# Mutating a minibinder against ribosomal protein uL6

The target is a eukaryotic large ribosomal subunit protein uL6 alpha-beta domain-containing protein.

Target sequence: MKVINSQKKITIPEGVTAEVKSRSVKITGPRGTLSKSFNHLSMDINLIKDKNIIQLDVWFGNKAQIACIKTVSSHIENMITGVTKGFEYKMRFVYAHFPINVAVVDSGRTVEIRNFFGEKIVRRIELLNGITCVRSEKVKDEIVLSGNDLELLSQSCATIQLRSAIKYKDVRKFLDGIYVSERNVIETN

Starting binder sequence: GERRISERMERIALHMIRKVEDEDKRALLLFYYFQPDDDEDLLGILYLYFGDDEDFQEEAEEYEREQ

Predicted complex (target, then binder):
């Protein structure tokens, strides 16, 4: 009982508007608006309007509740970065024998994977709302995904990686697949 | 960085992730599982996604008692 309160503050930068209601956070910036609900957590989330600060509080928390303060803070900071700068993930194709063929269709909204271990079946992944993909211009065997919502971007990349995995072979021995190689914040300059 | 995830926390994380039936959500959670540097960071992520899950609550309480 040495820690009565665990607290973290997030500063809202100029050009960004935050709204907090019942542990739901809405962040609006130049690139758009993102919302996330944390209502299942035992945590106080308050907007201090005169200081432009979102304050997180846990009172008499257990280890999990206290650990989650950093997690929630990071999610809110990523929402701010997403609506101001945006995010991009680069994914690289890894193969030993059968080059993985990746096509980006539907104006960057769908990824099609061919020739995975020589298979004739086409694996299609539809990207989540707001997430788009392009083939890299300079780097062979690379695609670049981008969007404002880091959670949706991460989920779209994780889906591509999972669906390029071998179901019936030991994945520790067969490393063929499509993997995230870089995680970047998009620079506007 | 160097990862410092205990065997106990690793087992809790994999147990919870394996329960997830939605393939896209499971993929996301596996992605996050490989990001944390230590037990506290991983515990925070697990609480965010499974804080109201009874199995997780039991495992987290047992983990805390062992500390």
């Amino acid at each position: 009982m040495k820690v009565i309160n665990s607290q973290k503050k997030i500063t809202i930068p100029e050009g960004v508007t935050a709204e907090v209601k019942s542990r739901s956070v809405k962040i609006t910036g130049p690139r758009g608006t993102l919302s996330k609900s944390f209502n299942h957590l035992s945590m106080d989330i308050n907007l201090i309007k005169d200081k432009n600060i979102i304050q997180l509080d846990v009172w008499f928390g257990n280890k999990a509740q206290i650990a989650c303060i950093k997690t929630v803070s990071s999610h809110i900071e990523n929402m701010i970065t997403g609506v101001t700068k945006g995010f991009e993930y680069k994914m690289r194709f890894v193969y030993a024998h059968f080059p993985i063929n990746v096509a980006v269709v539907d104006s960057g909204r769908t990824v099609e994977i061919r020739n995975f271990f020589g298979e004739k079946i086409v694996r299609r992944i539809e990207l989540l709302n707001g997430i788009t993909c392009v083939r890299s211009e300079k780097v062979k065997d690379e695609i670049v995904l981008s969007g404002n919502d880091l959670e949706l971007l991460s989920q779209s990349c994780a889906t591509i990686q999972l669906r390029s995995a071998i179901k019936y072979k030991d994945v520790r021995k067969f490393l063929d697949g499509i993997y995230v190689s870089e995680r970047n914040v998009i620079e506007t300059n | 960085g160097e990862r410092r995830i205990s065997e106990r926390m690793e087992r809790i994380a994999l147990h919870m992730i394996r329960k997830v039936e939605d393939e896209d959500k499971r993929a996301l959670l596996l992605f996050y599982y490989f990001q944390p540097d230590d037990d506290e960071d991983l515990l925070g992520i697990l609480y965010l996604y499974f804080g109201d899950d009874e199995d997780f609550q039991e495992e987290a309480e047992e983990y805390e008692r062992e500390q």

All structures and binding effects described here are computed predictions, not measurements.

## G44→A

The G44→A mutant is predicted to bind far worse than the starting sequence. G44, in binder helix 3, lightly brushes target A67, C68 and T71, and with alanine the binder cannot be placed reliably. The helices probably approach too closely here to admit even a methyl group.

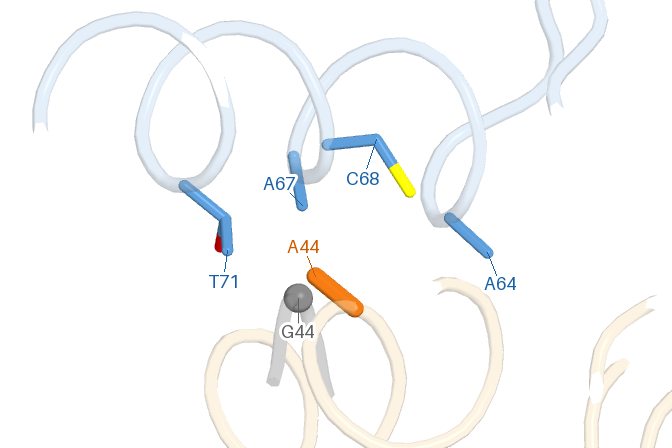
G44→A, with the old residue in gray, the new one in orange, and target A64, A67, C68 and T71 in blue. These views use one predicted model apiece and draw its polar contacts as dashes; the text goes by what most predictions agree on, which may be fewer bonds.

## Y49→T

Predicted binding is reduced by Y49→T, also in helix 3. The tyrosine hydrogen-bonds to target E151. The mutant's binding geometry is uncertain, but threonine is plausibly too short to bring its hydroxyl to that carboxylate.

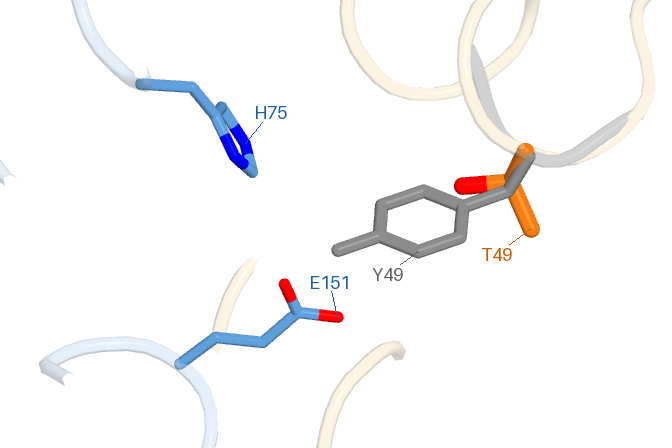
Y49→T beside target H75 and E151.

## L28→R

L28→R leaves predicted binding essentially unchanged and is not kept. In binder helix 2, leucine rests against target S154 and Q155, whereas arginine retains only Q155. Binder F31 loses its packing with target Y89 and V180, while binder Y33 gains a hydrogen bond to H75 and contact with E151. These shifts may offset one another.

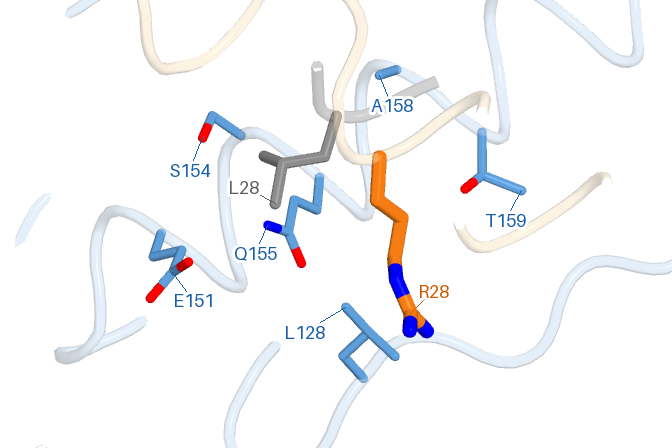
L28→R among target E151, S154, Q155, A158 and T159.

## Y32→E

Y32→E is favored by the calculation and enters the parent sequence. This helix 2 tyrosine only grazes target H75, E151 and S154, and glutamate finds no lasting partner, so the contacts do not explain the gain.

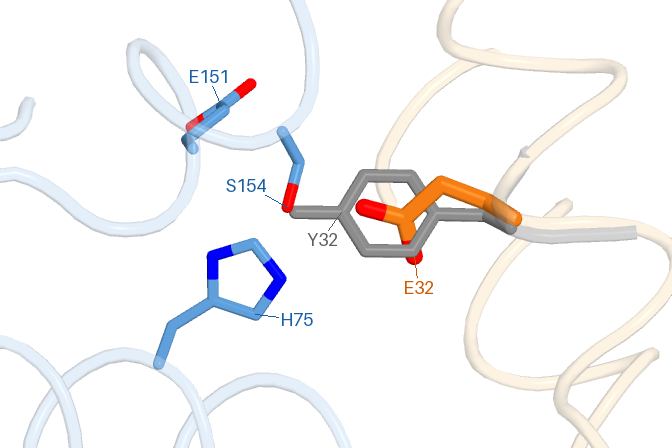
Y32→E near target H75, E151 and S154.

## Y47→L

Predicted affinity falls sharply with Y47→L. From binder helix 3, tyrosine lies against target L41, A64, Q65 and C68. Leucine keeps the helical partners but misses L41 in the target loop, suggesting that the ring's length and broad face are needed to span this patch.

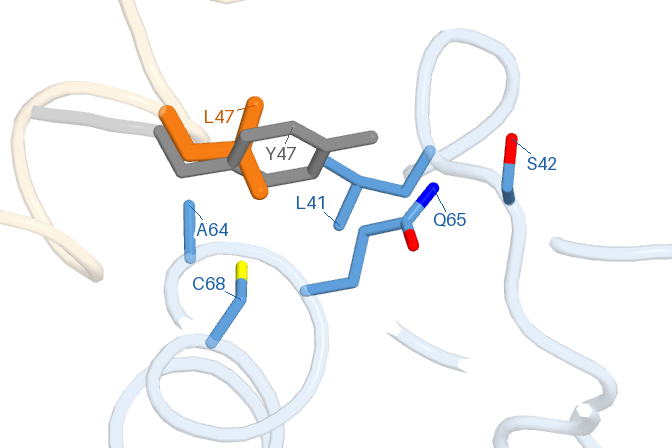
Y47→L with target L41, S42, A64, Q65 and C68.

## L43→W

The calculation strongly disfavors L43→W. The helix 3 leucine fits against target K63, A64 and A67, while the mutant yields no dependable complex. The bulky indole likely holds apart surfaces that need to lie close together.

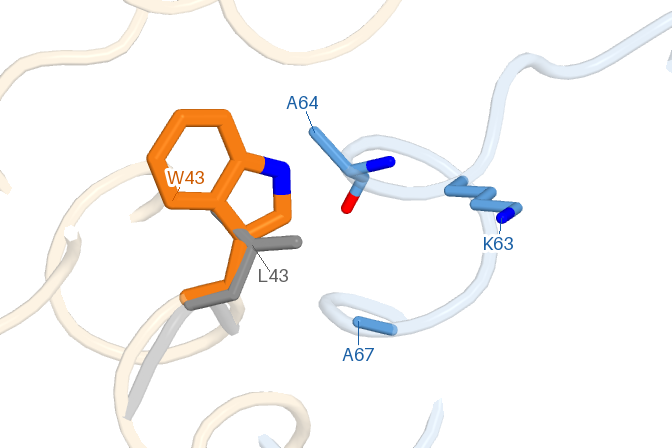
L43→W next to target K63, A64 and A67.

## E64→Y

With E64→Y, predicted binding is greatly reduced. E64, in binder helix 4, lies against target K63 and hydrogen-bonds to its backbone. Tyrosine preserves the packing but loses the bond, and binder L43 also loses touch with K63. A carboxylate seems well suited to accepting a backbone hydrogen bond beside a positive lysine.

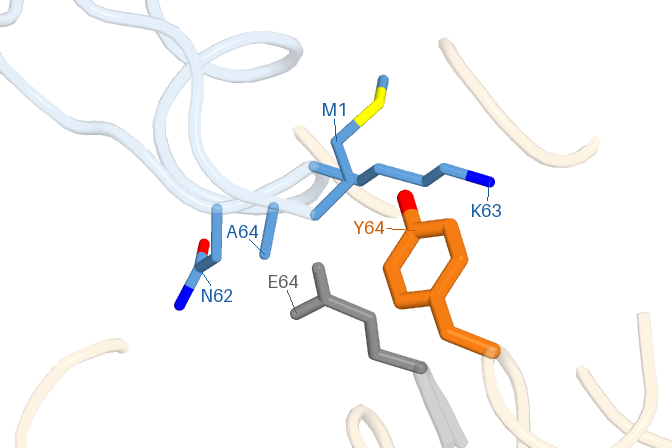
E64→Y beside target M1, N62, K63 and A64.

## A60→S

Predicted affinity holds steady with A60→S, and the parent sequence keeps alanine. Neither residue engages the target consistently from this helix 4 position, which may be why an added hydroxyl matters little.

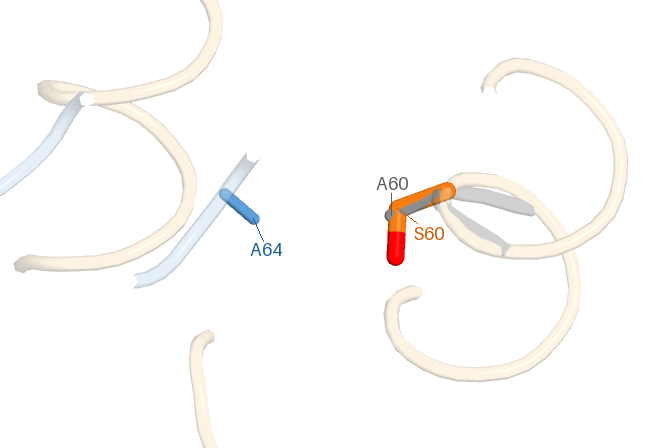
A60→S near target A64.

## E64→H

The E64→H mutant is predicted to bind much worse. Its placement is too uncertain to show what becomes of glutamate's packing and backbone hydrogen bond with target K63. Histidine, like tyrosine, substitutes a ring for a flexible acidic side chain, supporting the inference that the carboxylate matters.

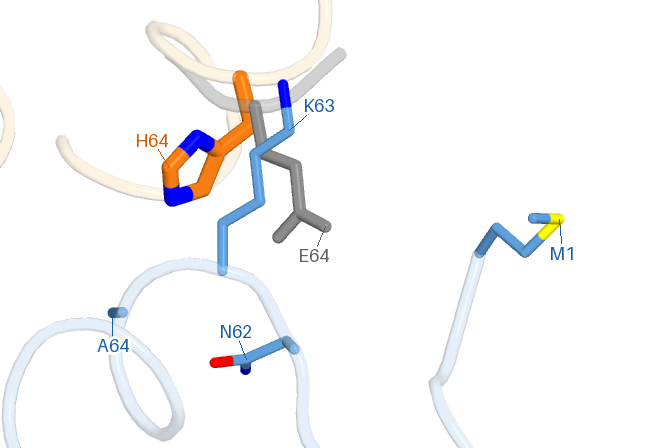
E64→H with target M1, N62, K63 and A64.

## L48→Y

Predicted affinity rises with L48→Y, which joins Y32→E in the parent sequence. The helix 3 leucine sits among target F38, L41, T71 and H75 and makes a backbone hydrogen bond to H40. Tyrosine keeps all of this and adds packing against H40, C68 and V72, apparently filling a largely nonpolar pocket more completely. Salt bridges also appear from binder E32 to target R183 and from binder D37 to target K70.

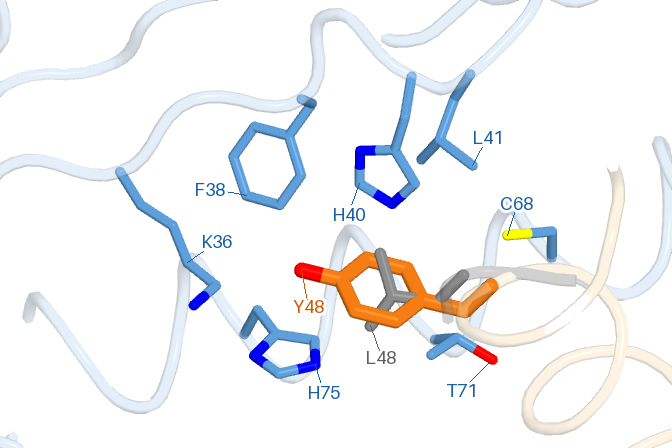
L48→Y among target F38, H40, L41, C68, T71 and H75.

## L43→V

L43→V is neutral in the calculation and is not carried forward. Valine touches target A64 but gives up leucine's contacts with K63 and A67. Binder Y47 gains a hydrogen bond to target Q65, and the salt bridges from binder E32 and D37 disappear. The site seems to accept a smaller aliphatic residue far more readily than tryptophan.

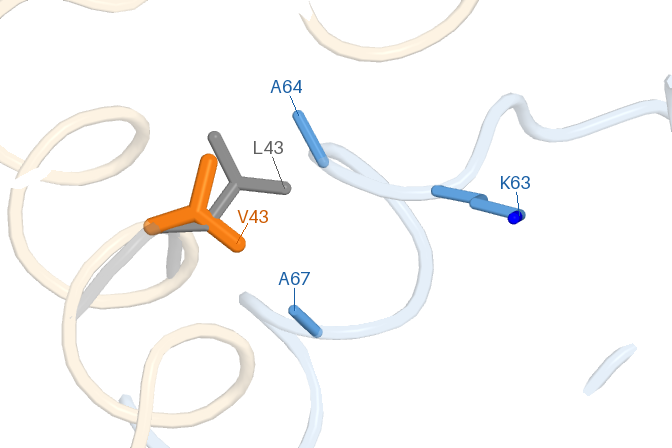
L43→V beside target K63, A64 and A67.

## Y48→D

Predicted affinity falls steeply with Y48→D. Aspartate keeps the backbone hydrogen bond to target H40 and adds hydrogen bonds to H40 and H75, but of tyrosine's packing only T71 remains. The binder's E32 and D37 salt bridges also vanish. The new polar bonds probably cannot repay the cost of emptying the pocket and putting a charge near its hydrophobic walls.

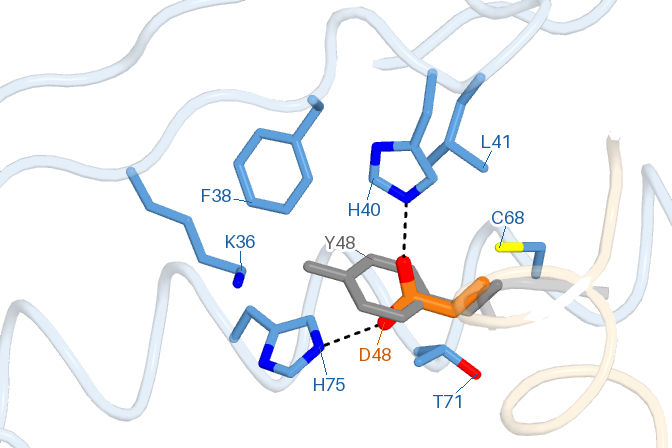
Y48→D among target F38, H40, L41, C68, T71 and H75.

## E32→Y

The reversion E32→Y leaves predicted binding about the same, so glutamate stays. In the current parent sequence, E32 hydrogen-bonds to target Y89, lies against Y89 and S154, and pairs with R183. Tyrosine makes no persistent contact, and binder L28, F31 and D37 lose target S154, Q161 and K70, respectively. The contacts do not explain why this costs nothing, though glutamate's earlier advantage may matter less once Y48 is present.

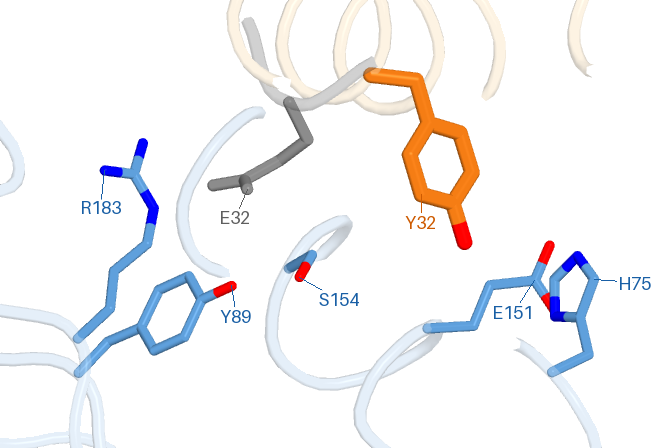
E32→Y with target H75, Y89, E151, S154 and R183.

## Y33→S

Predicted binding is unchanged by Y33→S, and the mutation is dropped. Serine loses this helix 2 tyrosine's contact with target H75. Binder F31 also parts from target Q161, and the binder's E32 and D37 salt bridges lapse, suggesting that these interactions contribute little.

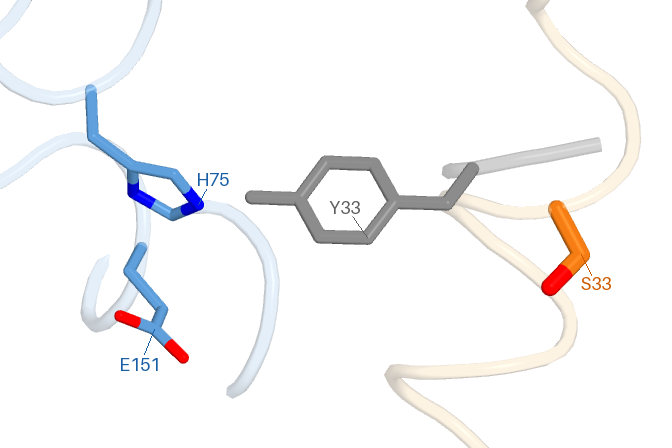
Y33→S near target H75 and E151.

## D38→N

The D38→N mutant is predicted to bind better and becomes the parent sequence. Neither side chain at this binder loop position holds on to the target, and the salt bridges from binder E32 and D37 are lost, so the contacts offer no explanation. Removing a charge from a very acidic stretch might ease repulsion within the binder.

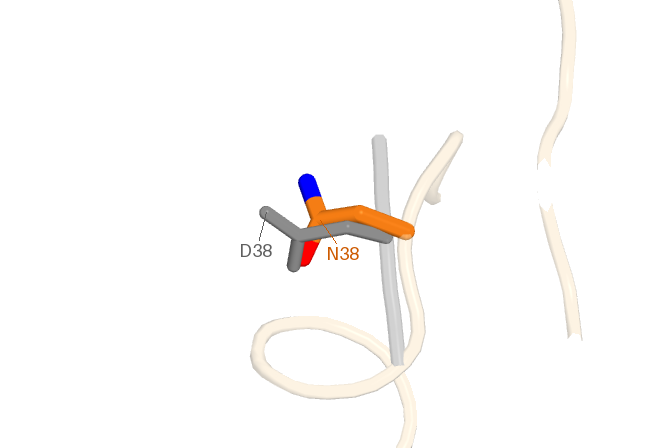
D38→N, with no target residue near enough to draw.

## E40→D

E40→D makes no appreciable difference to predicted affinity and is not retained. In binder helix 3, glutamate only skims target A67, while aspartate forms a salt bridge with K63. Water may compete well enough for these charges that pairing them adds little.

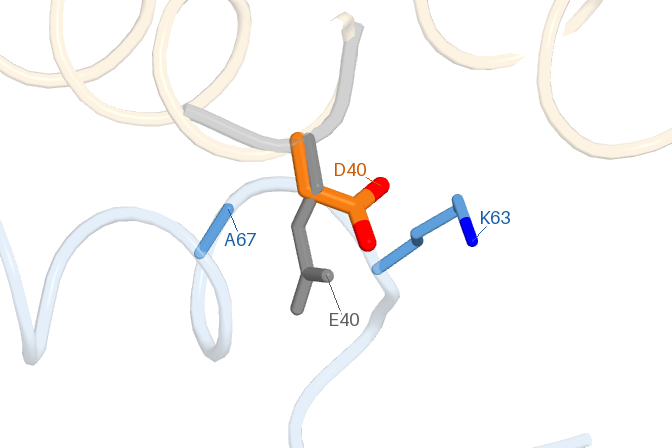
E40→D beside target K63 and A67.

## Final sequence

The best design carries Y32→E + D38→N + L48→Y and is predicted to bind far better than the starting sequence, with a confidently modelled interface.

Final binder sequence: GERRISERMERIALHMIRKVEDEDKRALLLFEYFQPDNDEDLLGILYYYFGDDEDFQEEAEEYEREQ

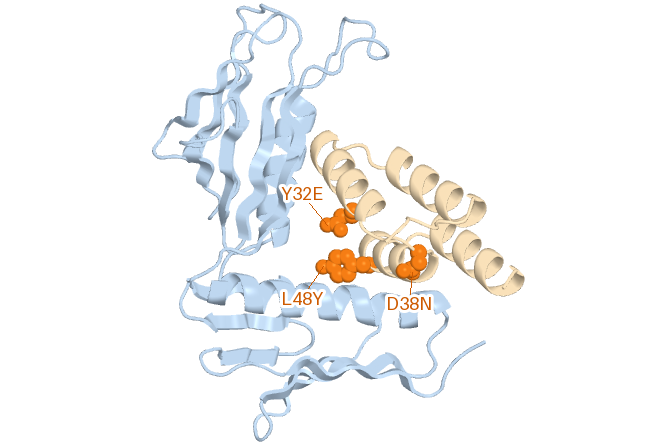
The final complex, with the target in pale blue, the binder in pale orange, and the mutated side chains E32, N38 and Y48 as orange spheres.

## What the predictions favor

Binder helix 3 carries the core of the modelled interface. The predictions favor glycine at 44, close against the target helix, and a modest aliphatic residue, leucine or valine, at 43. They favor tyrosine at 47 to reach target L41, at 48 to fill the pocket around target F38, V72 and H75, and at 49 to hydrogen-bond to target E151. In helix 4, glutamate is preferred at 64, where it meets the backbone of target K63.

Binder A27, L28 and F31 cover the target helix from S154 to L162, while binder D24 and D41 pair with target R163 and K70. Of these binder positions only 28 is tested, and it tolerates arginine. Glutamate at 32 and asparagine at 38 are favored for less evident reasons, the former only in the starting background.

The calculations argue against added bulk at 43 or 44, shorter side chains at 47 or 49, aspartate at 48, and rings at 64. An extra salt bridge alone is a poor guide to predicted affinity, and new hydrogen bonds do not appear to replace close packing in the core.